# Design review: a minibinder for RimM

The target was ribosome maturation factor RimM from Thermodesulfobacteriota, possibly a single domain of it.

Target sequence: MDKITLVHIGKVLRPHGLKGELCIDIYADSPFLLDRVARIYLQQPGHKPKPFAVTAWQPHGRRIILRLDRFNGMRDEAARWTGADILMRARDLPPLEEGEYFCHQLVGCEVFLGSGDLLGRLDGVQSCSGREVWSIVTDGGREVLFPAENEFVRSVDVQANRIVIDPPPGLLDIYL

Starting binder sequence: GEVVVYYKEDLIRVMNRVRRELERAGYSIERVERDGEVRKMHAYRRRDGRREDLVIIFIPLEQ

In silico complex, binder last:
């Protein structure tokens, strides 16, 4: 019997509102991934993933407000999922062209500057006004919001968990 | 108002294209809902102090 292969595509941050909605991060180039999949899975540490159907979503700044089936408008039910990983079946991912990668593959990669200096680790990927923004957390715990335009990304090696970037001039001064 | 979009291509690509067209016309996406195989994108804009609403209904063409 074949296992279902699941990939990590986001995180539940907190409940939203009184109707059982979730504020989430999604590590994707487009939020419409949520509309393509039949189900997503939520997984608490040490537990099996549980499937849910996406019924609606809306933009919320750099986050997404997500509505799933089976919460029945209950904030308390939604609150139990704070901190859960959001997963999807690998087979439901859109096709990739040669040289492409899914954003979720990048989470956890070490991020280096062109000089070779370690900047930090990629903690999340967000879509903001149609642009991809990477959240990079330094060893000191600071968050750098990096615009992941092709001209600023020198290399990505998912197998080595290594990314090299050339940030726009002055960007690091804003955050560091 | 309502606009129906039939599509054969990947849903993400068609929704991104519609989003870009809506943004050029001054609309913002309020939410996206799922109704079976159909997706409904609710958009709005304000012109002359009035709110205008638009629903785009994405219907897959049979393969």
């Amino acid at each position: 019997m074949d296992k279902i292969t699941l990939v990590h595509i986001g995180k539940v941050l907190r409940p939203h509102g009184l109707k059982g909605e979730l504020c989430i991060d999604i590590y994707a180039d487009s939020p419409f991934l949520l509309d393509r999949v039949a189900r997503i899975y939520l997984q608490q540490p040490g537990h099996k993933p549980k499937p849910f159907a996406v019924t609606a979503w809306q933009p919320h700044g750099r986050r997404i407000i997500l509505r799933l089936d089976r919460f029945n408008g209950m904030r308390d039910e939604a609150a139990r999922w704070t901190g859960a990983d959001i997963l999807m079946r690998a087979r439901d991912l859109p096709p990739l062209e040669e040289g492409e990668y899914f954003c979720h593959q990048l989470v956890g990669c070490e991020v280096f500057l062109g000089s070779g200096d370690l900047l930090g680790r990629l903690d999340g990927v967000q879509s903001c006004s149609g642009r991809e923004v990477w959240s990079i957390v330094t060893d000191g715990g600071r968050e750098v919001l990096f615009p992941a335009e092709n001209e600023f990304v020198r290399s990505v090696d998912v197998q080595a968990n290594r990314i090299v970037i050339d940030p726009p001039p002055g960007l690091l001064d804003i955050y560091l | 108002g309502e606009v129906v979009v039939y599509y054969k291509e990947d849903l993400i690509r068609v929704m991104n294209r519609v989003r870009r067209e809506l943004e050029r016309a001054g609309y913002s996406i309020e939410r996206v809902e799922r109704d079976g195989e159909v997706r409904k994108m609710h958009a709005y804009r304000r012109r002359d102090g009035r709110r205008e609403d638009l629903v785009i209904i994405f219907i897959p063409l049979e393969q």

All structures and binding effects described here were computed, and none was measured.

1. The first mutant changed leucine 11 to methionine and arginine 19 to isoleucine in the binder's first helix, where they had packed on target Asp35 and Phe32, respectively. With these substitutions, predicted affinity fell, and the starting design remained the incumbent. No reliable binding pose emerged, so the contacts could not explain the loss.

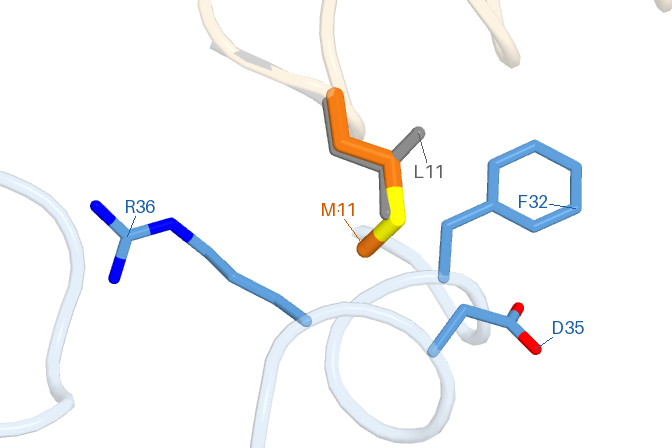
Leucine 11 to methionine, laid onto the earlier design's pose near target Phe32, Asp35 and Arg36, with the old side chain gray, the new one orange and target residues blue. In every panel, a dashed line is a polar contact in that particular model; the description keeps to bonds found in a majority of the models.

2. Arginine 19, against target Phe32, went to histidine, and arginine 31, on the binder's second strand against target Gln58, to methionine. Computed affinity went up, and both were carried forward. His19 still met Phe32, while Met31 lay across target Ala56 as well as Gln58. A flexible nonpolar chain may have suited that strand surface, although the histidine ring could equally have helped against Phe32.

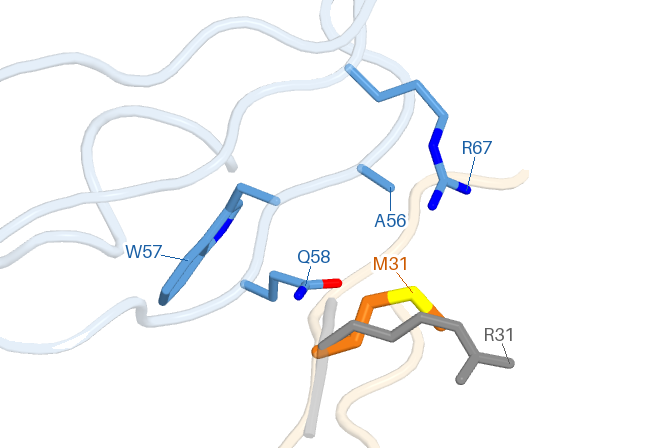
Arginine 31 to methionine, with target Ala56, Trp57 and Gln58.

3. Methionine 15 went to leucine and asparagine 16 to aspartate. Both helix residues had touched target Phe32, with Met15 also against target Asp35 and Asn16 hydrogen-bonded to target Ser30. The predicted verdict was a large loss, and the pair was dropped. The new residues kept those partners, and only binder Asp10's packing on target Arg36 disappeared, which hardly explained so large a fall.

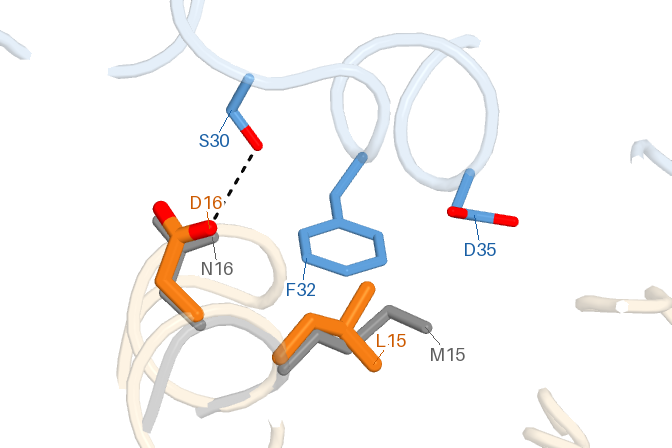
Methionine 15 to leucine and asparagine 16 to aspartate, with target Ser30, Phe32 and Asp35.

4. Lysine 8, in a loop with no lasting target contact, went to proline, and isoleucine 12, packed from the helix against target Phe32, Leu33, Arg36 and Pro94, to valine. The pair seemed binding-neutral in the prediction, and the incumbent stayed. Val12 touched target Phe32, Asp35 and Arg36. Binder Arg34 and Arg39 gained salt bridges to Asp35 while binder Asp10 lost its bridge to Arg36, so gains and losses may have cancelled.

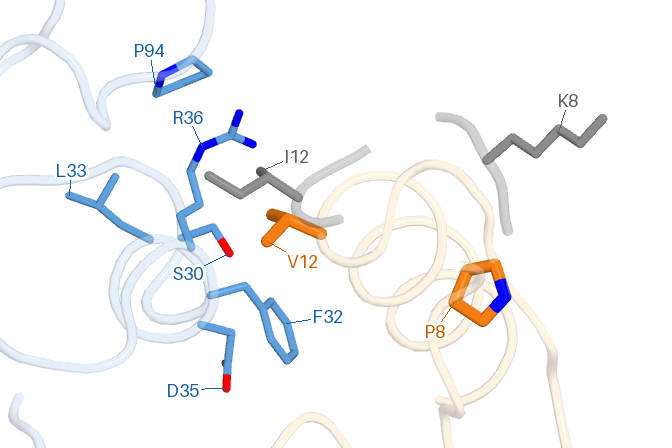
Isoleucine 12 to valine and lysine 8 to proline, with target Phe32, Asp35 and Arg36.

5. Isoleucine 12 went to tryptophan, and arginine 39, which reached from the third strand to hydrogen-bond with the backbone of target Asp35, to tyrosine. By the calculation, these probably impaired binding severely, and neither was kept. The complex could not be modelled with confidence. Tryptophan may have overfilled the space beside target Phe32, or tyrosine may have been a poor partner for Asp35.

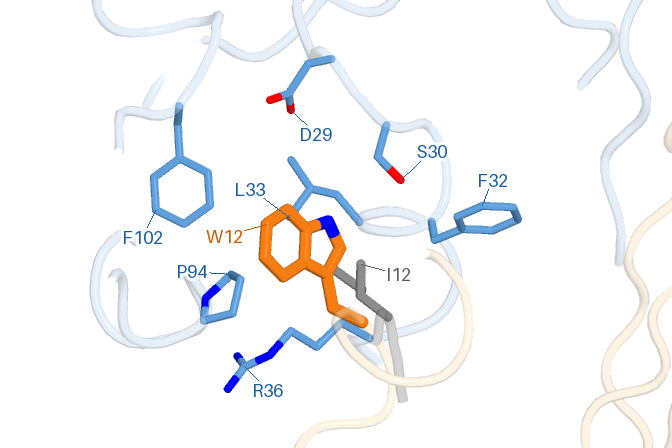
Isoleucine 12 to tryptophan, with target Phe32, Leu33, Arg36 and Pro94.

6. Arginine 13, a helix residue salt-bridged to target Glu97, went to glutamate, and valine 32 to phenylalanine. Val32, on the second strand, had packed on target Asp35 and Trp57 and paired backbones with the latter. The model indicated a probable large impairment, so the incumbent stood. No dependable pose was found; repulsion from Glu97 and crowding of the paired strands were both plausible causes.

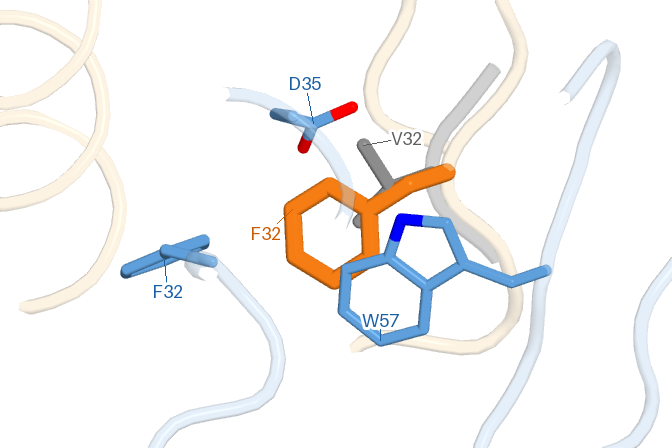
Valine 32 to phenylalanine, with target Phe32, Asp35 and Trp57.

7. Methionine 31, against target Ala56 and Gln58, and arginine 34 each went to glutamine. From the second strand, Arg34 had hydrogen-bonded to the backbones of target Leu34, Asp35, Val37, Ala38 and Val54, while its own backbone paired with target Thr55. With the glutamines, predicted affinity fell sharply, and they were discarded. The pose was uncertain, but a shorter, neutral amide seemed unlikely to replace arginine's spread of hydrogen-bond donors.

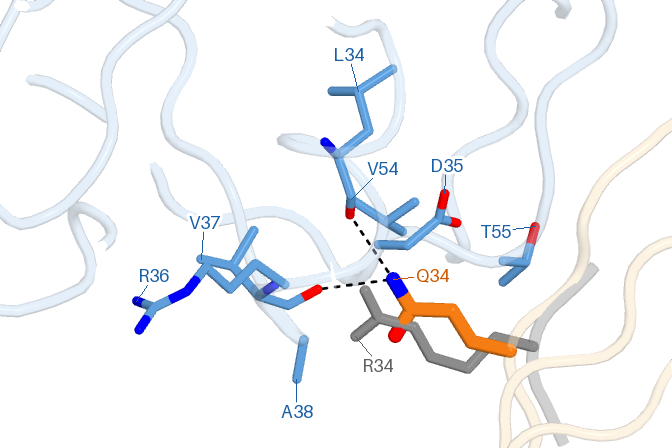
Arginine 34 to glutamine, with target Leu34, Asp35, Val37, Ala38 and Val54.

8. Valine 32, paired with target Trp57, went to isoleucine, and arginine 34, with its backbone network, to lysine. Computed affinity went down, leaving the incumbent in place. Both strand pairings survived, and Ile32 packed on target Phe32 instead of Asp35. Lys34 bonded to target Val37 and Ala38 but not Leu34, Asp35 or Val54, suggesting that positive charge alone could not replace arginine's broad guanidinium group.

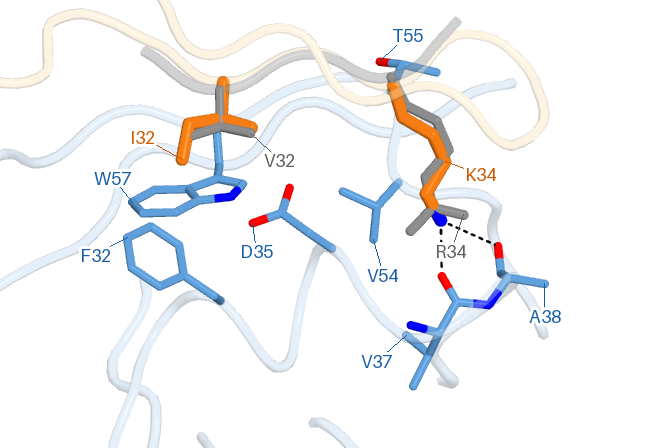
Arginine 34 to lysine and valine 32 to isoleucine, with target Val37, Ala38, Thr55 and Trp57.

9. Methionine 15 went to valine, histidine 19 to leucine and arginine 34 to histidine. The first two had packed on target Phe32, and the third had gripped the backbone around target Val37. The computed verdict was a heavy loss, and none was retained. No credible pose remained, perhaps because the shorter side chains fell short of both sites.

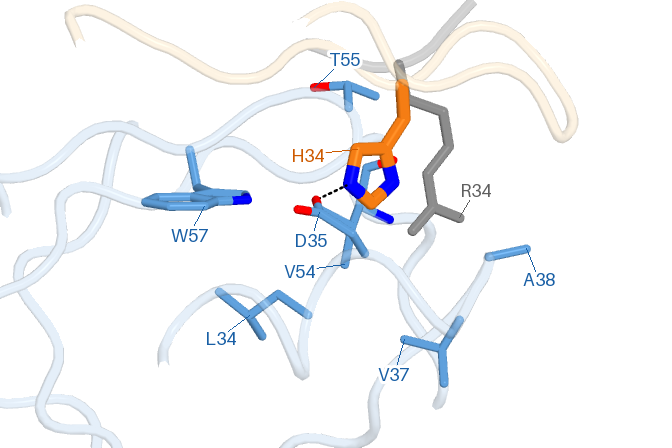
Arginine 34 to histidine, with target Leu34, Asp35, Val37 and Val54.

10. Isoleucine 12, against target Phe32 and Leu33, went to aspartate, and arginine 13, bridged to target Glu97, to serine. In the model this seemed to hurt binding badly, and the mutant was set aside. Its placement was unresolved. A carboxylate on that nonpolar patch was a likely cost, though serine also gave up the salt bridge.

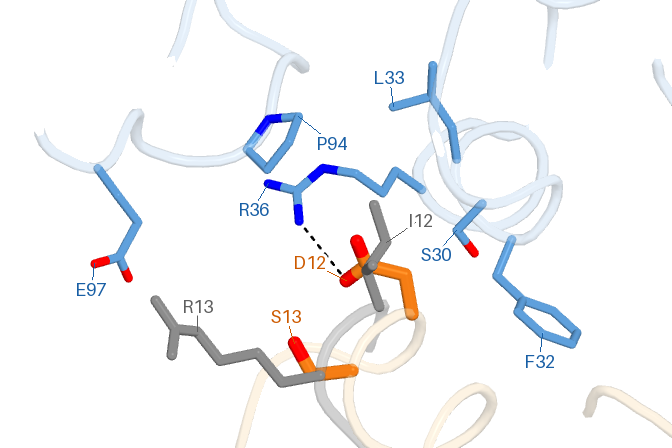
Isoleucine 12 to aspartate and arginine 13 to serine, with target Phe32, Leu33 and Glu97.

11. Asparagine 16, touching target Ser30 and Phe32, went to glutamate, and leucine 54, in a loop without a stable target contact, to proline. The prediction was that these probably improved binding, and the mutant became the incumbent. Glu16 kept both interactions and added packing on Ser30, perhaps through its longer reach. Pro54 stayed off the target but could have helped by stiffening its loop.

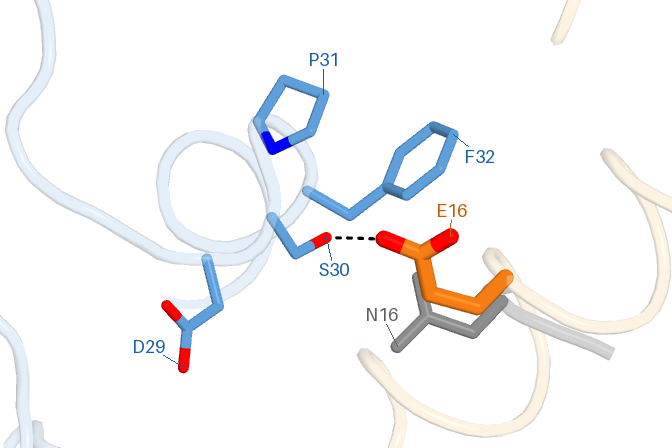
Asparagine 16 to glutamate, with target Ser30, Pro31 and Phe32.

12. Glycine 1 went to serine, isoleucine 12 to valine and isoleucine 56 to threonine. Only Ile12 had held steady contacts, with target Phe32, Leu33, Arg36 and Pro94. The calculation gave a probable improvement, and all three were adopted. Val12 kept those partners, and binder Asp10 gained packing on Arg36 and Pro94, while binder Arg13 lost its bridge to target Glu97. Since valine had also appeared in the neutral mutant 4, the two strand substitutions may have contributed indirectly.

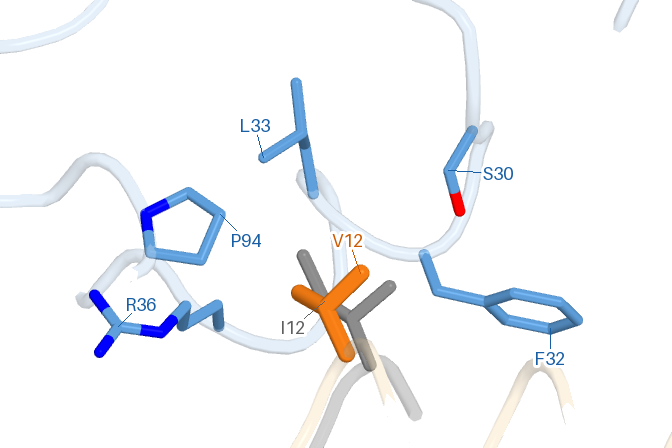
Isoleucine 12 to valine, with target Phe32, Leu33, Arg36 and Pro94.

13. Proline 60 and leucine 61, in the last strand and without regular target contact, both went to lysine. With them, predicted affinity rose, making this the incumbent. Neither lysine engaged the target, but binder Arg34 and Arg39 formed salt bridges to target Asp35, and Val12 packed on it, while Asp10 lost its packing contacts. The effect was presumably indirect, through the binder's fold or charge.

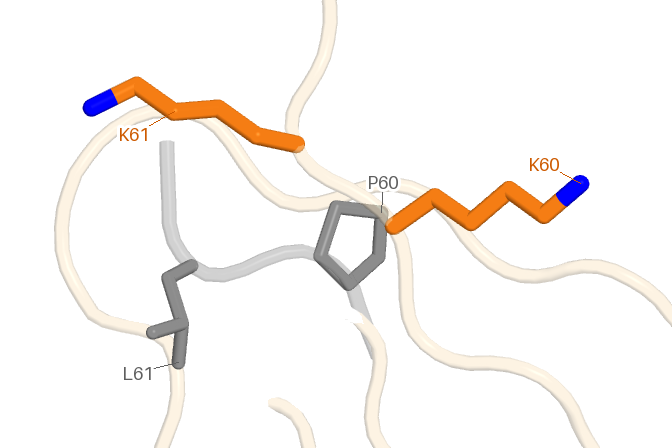
Proline 60 and leucine 61 to lysine, with no target residue near enough to draw.

14. Valine 12 went to histidine and methionine 41, on the third strand, to lysine. Both had packed on target Phe32, and Val12 also on target Asp35 and Arg36. Computed affinity went far down, and the pair was rejected. No trustworthy pose was obtained; polar groups probably made a poor replacement for the hydrophobic cover around Phe32.

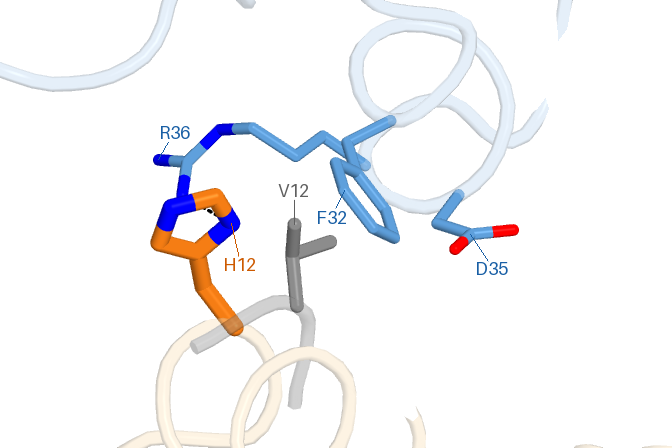
Valine 12 to histidine, with target Phe32, Asp35 and Arg36.

15. Methionine 15 went to tyrosine and histidine 19 to tryptophan, both at target Phe32, and arginine 34, now also bridged to target Asp35, went to tryptophan. The predicted verdict was a large loss, so the incumbent held. The model settled on no clear pose. The bulky rings may have crowded the interface, and tryptophan could not reproduce arginine's charge or bonding network.

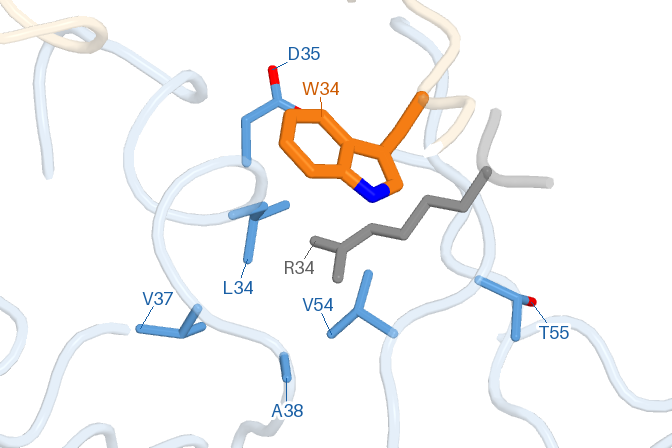
Arginine 34 to tryptophan, with target Leu34, Asp35, Val37 and Val54.

16. Aspartate 10, a loop residue salt-bridged to target Arg36, went to tyrosine, and methionine 15, against target Phe32 and Asp35, to valine. In the prediction this seemed to hurt binding greatly, and neither was kept. The pose was again doubtful. Tyrosine removed a complementary charge, and valine may have left a gap beside Phe32.

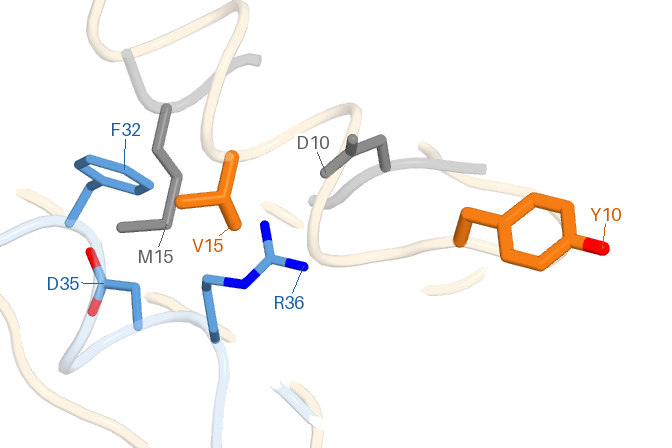
Methionine 15 to valine and aspartate 10 to tyrosine, with target Phe32, Asp35 and Arg36.

17. Glutamate 16, touching target Ser30 and Phe32, went to aspartate, and arginine 39, hydrogen-bonded and salt-bridged to target Asp35, to asparagine. As modelled, these probably impaired binding, and the incumbent remained. Asp16 kept its contacts, but Asn39 only grazed Asp35, and binder Arg34 also lost its bridge there. Weaker charge pairing at Asp35 was the likelier cause.

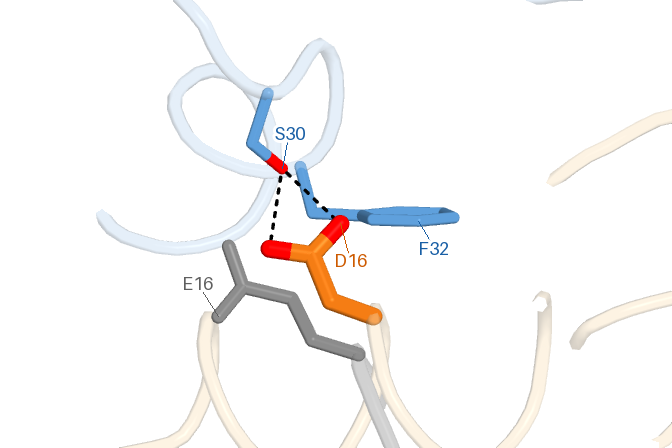
Glutamate 16 to aspartate, with target Ser30 and Phe32.

18. Aspartate 10, bridged to target Arg36, went to leucine, and valine 32, paired with and packed on target Trp57, to alanine. The computed result was a probable severe impairment, and both were dropped. No convincing pose resulted. Leucine could not form the salt bridge, and alanine offered less packing surface and is a weaker strand former.

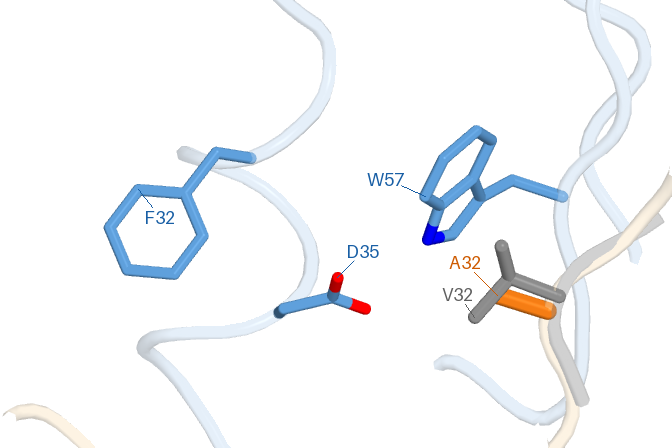
Valine 32 to alanine, with target Phe32, Asp35 and Trp57.

19. Glutamate 16, hydrogen-bonded to target Ser30, went to glutamine, and arginine 39, bound to target Asp35, to lysine. With these, predicted affinity fell, and the incumbent was retained. Gln16 still touched target Phe32 but lost Ser30. Lys39 kept the salt bridge without the backbone hydrogen bond, and binder Arg34 lost part of its network. The thinner hydrogen bonding probably accounted for the decline.

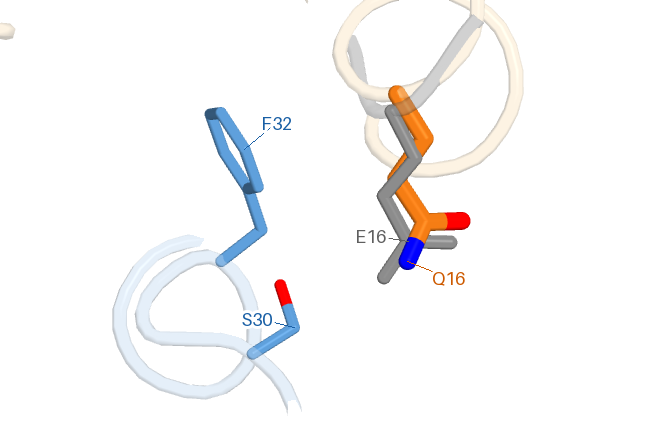
Glutamate 16 to glutamine, with target Ser30 and Phe32.

The best design overall was mutant 13, which carried the substitutions of mutants 2, 11 and 12 along with its own. It had a confidently modelled interface and was predicted to bind far better than the start.

Final binder sequence: SEVVVYYKEDLVRVMERVHRELERAGYSIEMVERDGEVRKMHAYRRRDGRREDPVTIFIKKEQ

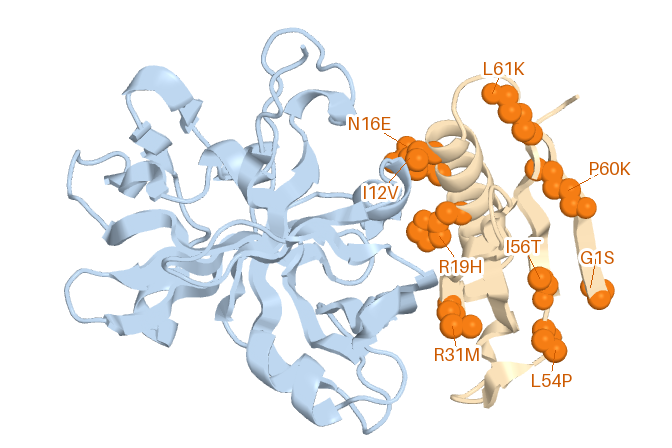
The final complex, with the target pale blue, the binder pale orange and side chains that differ from the start as orange spheres.

Every mutant combined substitutions, so preferences at single positions remained inferences. The predictions favored surrounding target Phe32 with moderately sized binder side chains: valine or isoleucine at 12, methionine at 15 and 41, and histidine at 19. Glutamate at 16 lay against the same ring while hydrogen-bonding to target Ser30. Along the target's strand, they favored valine at binder position 32, paired with Trp57, and methionine at 31, covering Ala56 and Gln58.

For the polar contacts, the predictions favored aspartate at binder position 10, opposite target Arg36, and arginines at 34 and 39, which combined salt bridges to target Asp35 with hydrogen bonds to the target's backbone. They disfavored every mutant that replaced one of these three, even with lysine in place of arginine. They also weighed against mutants with polar or bulky residues at 12, lysine at 41, or any tested replacement at 15 or 32.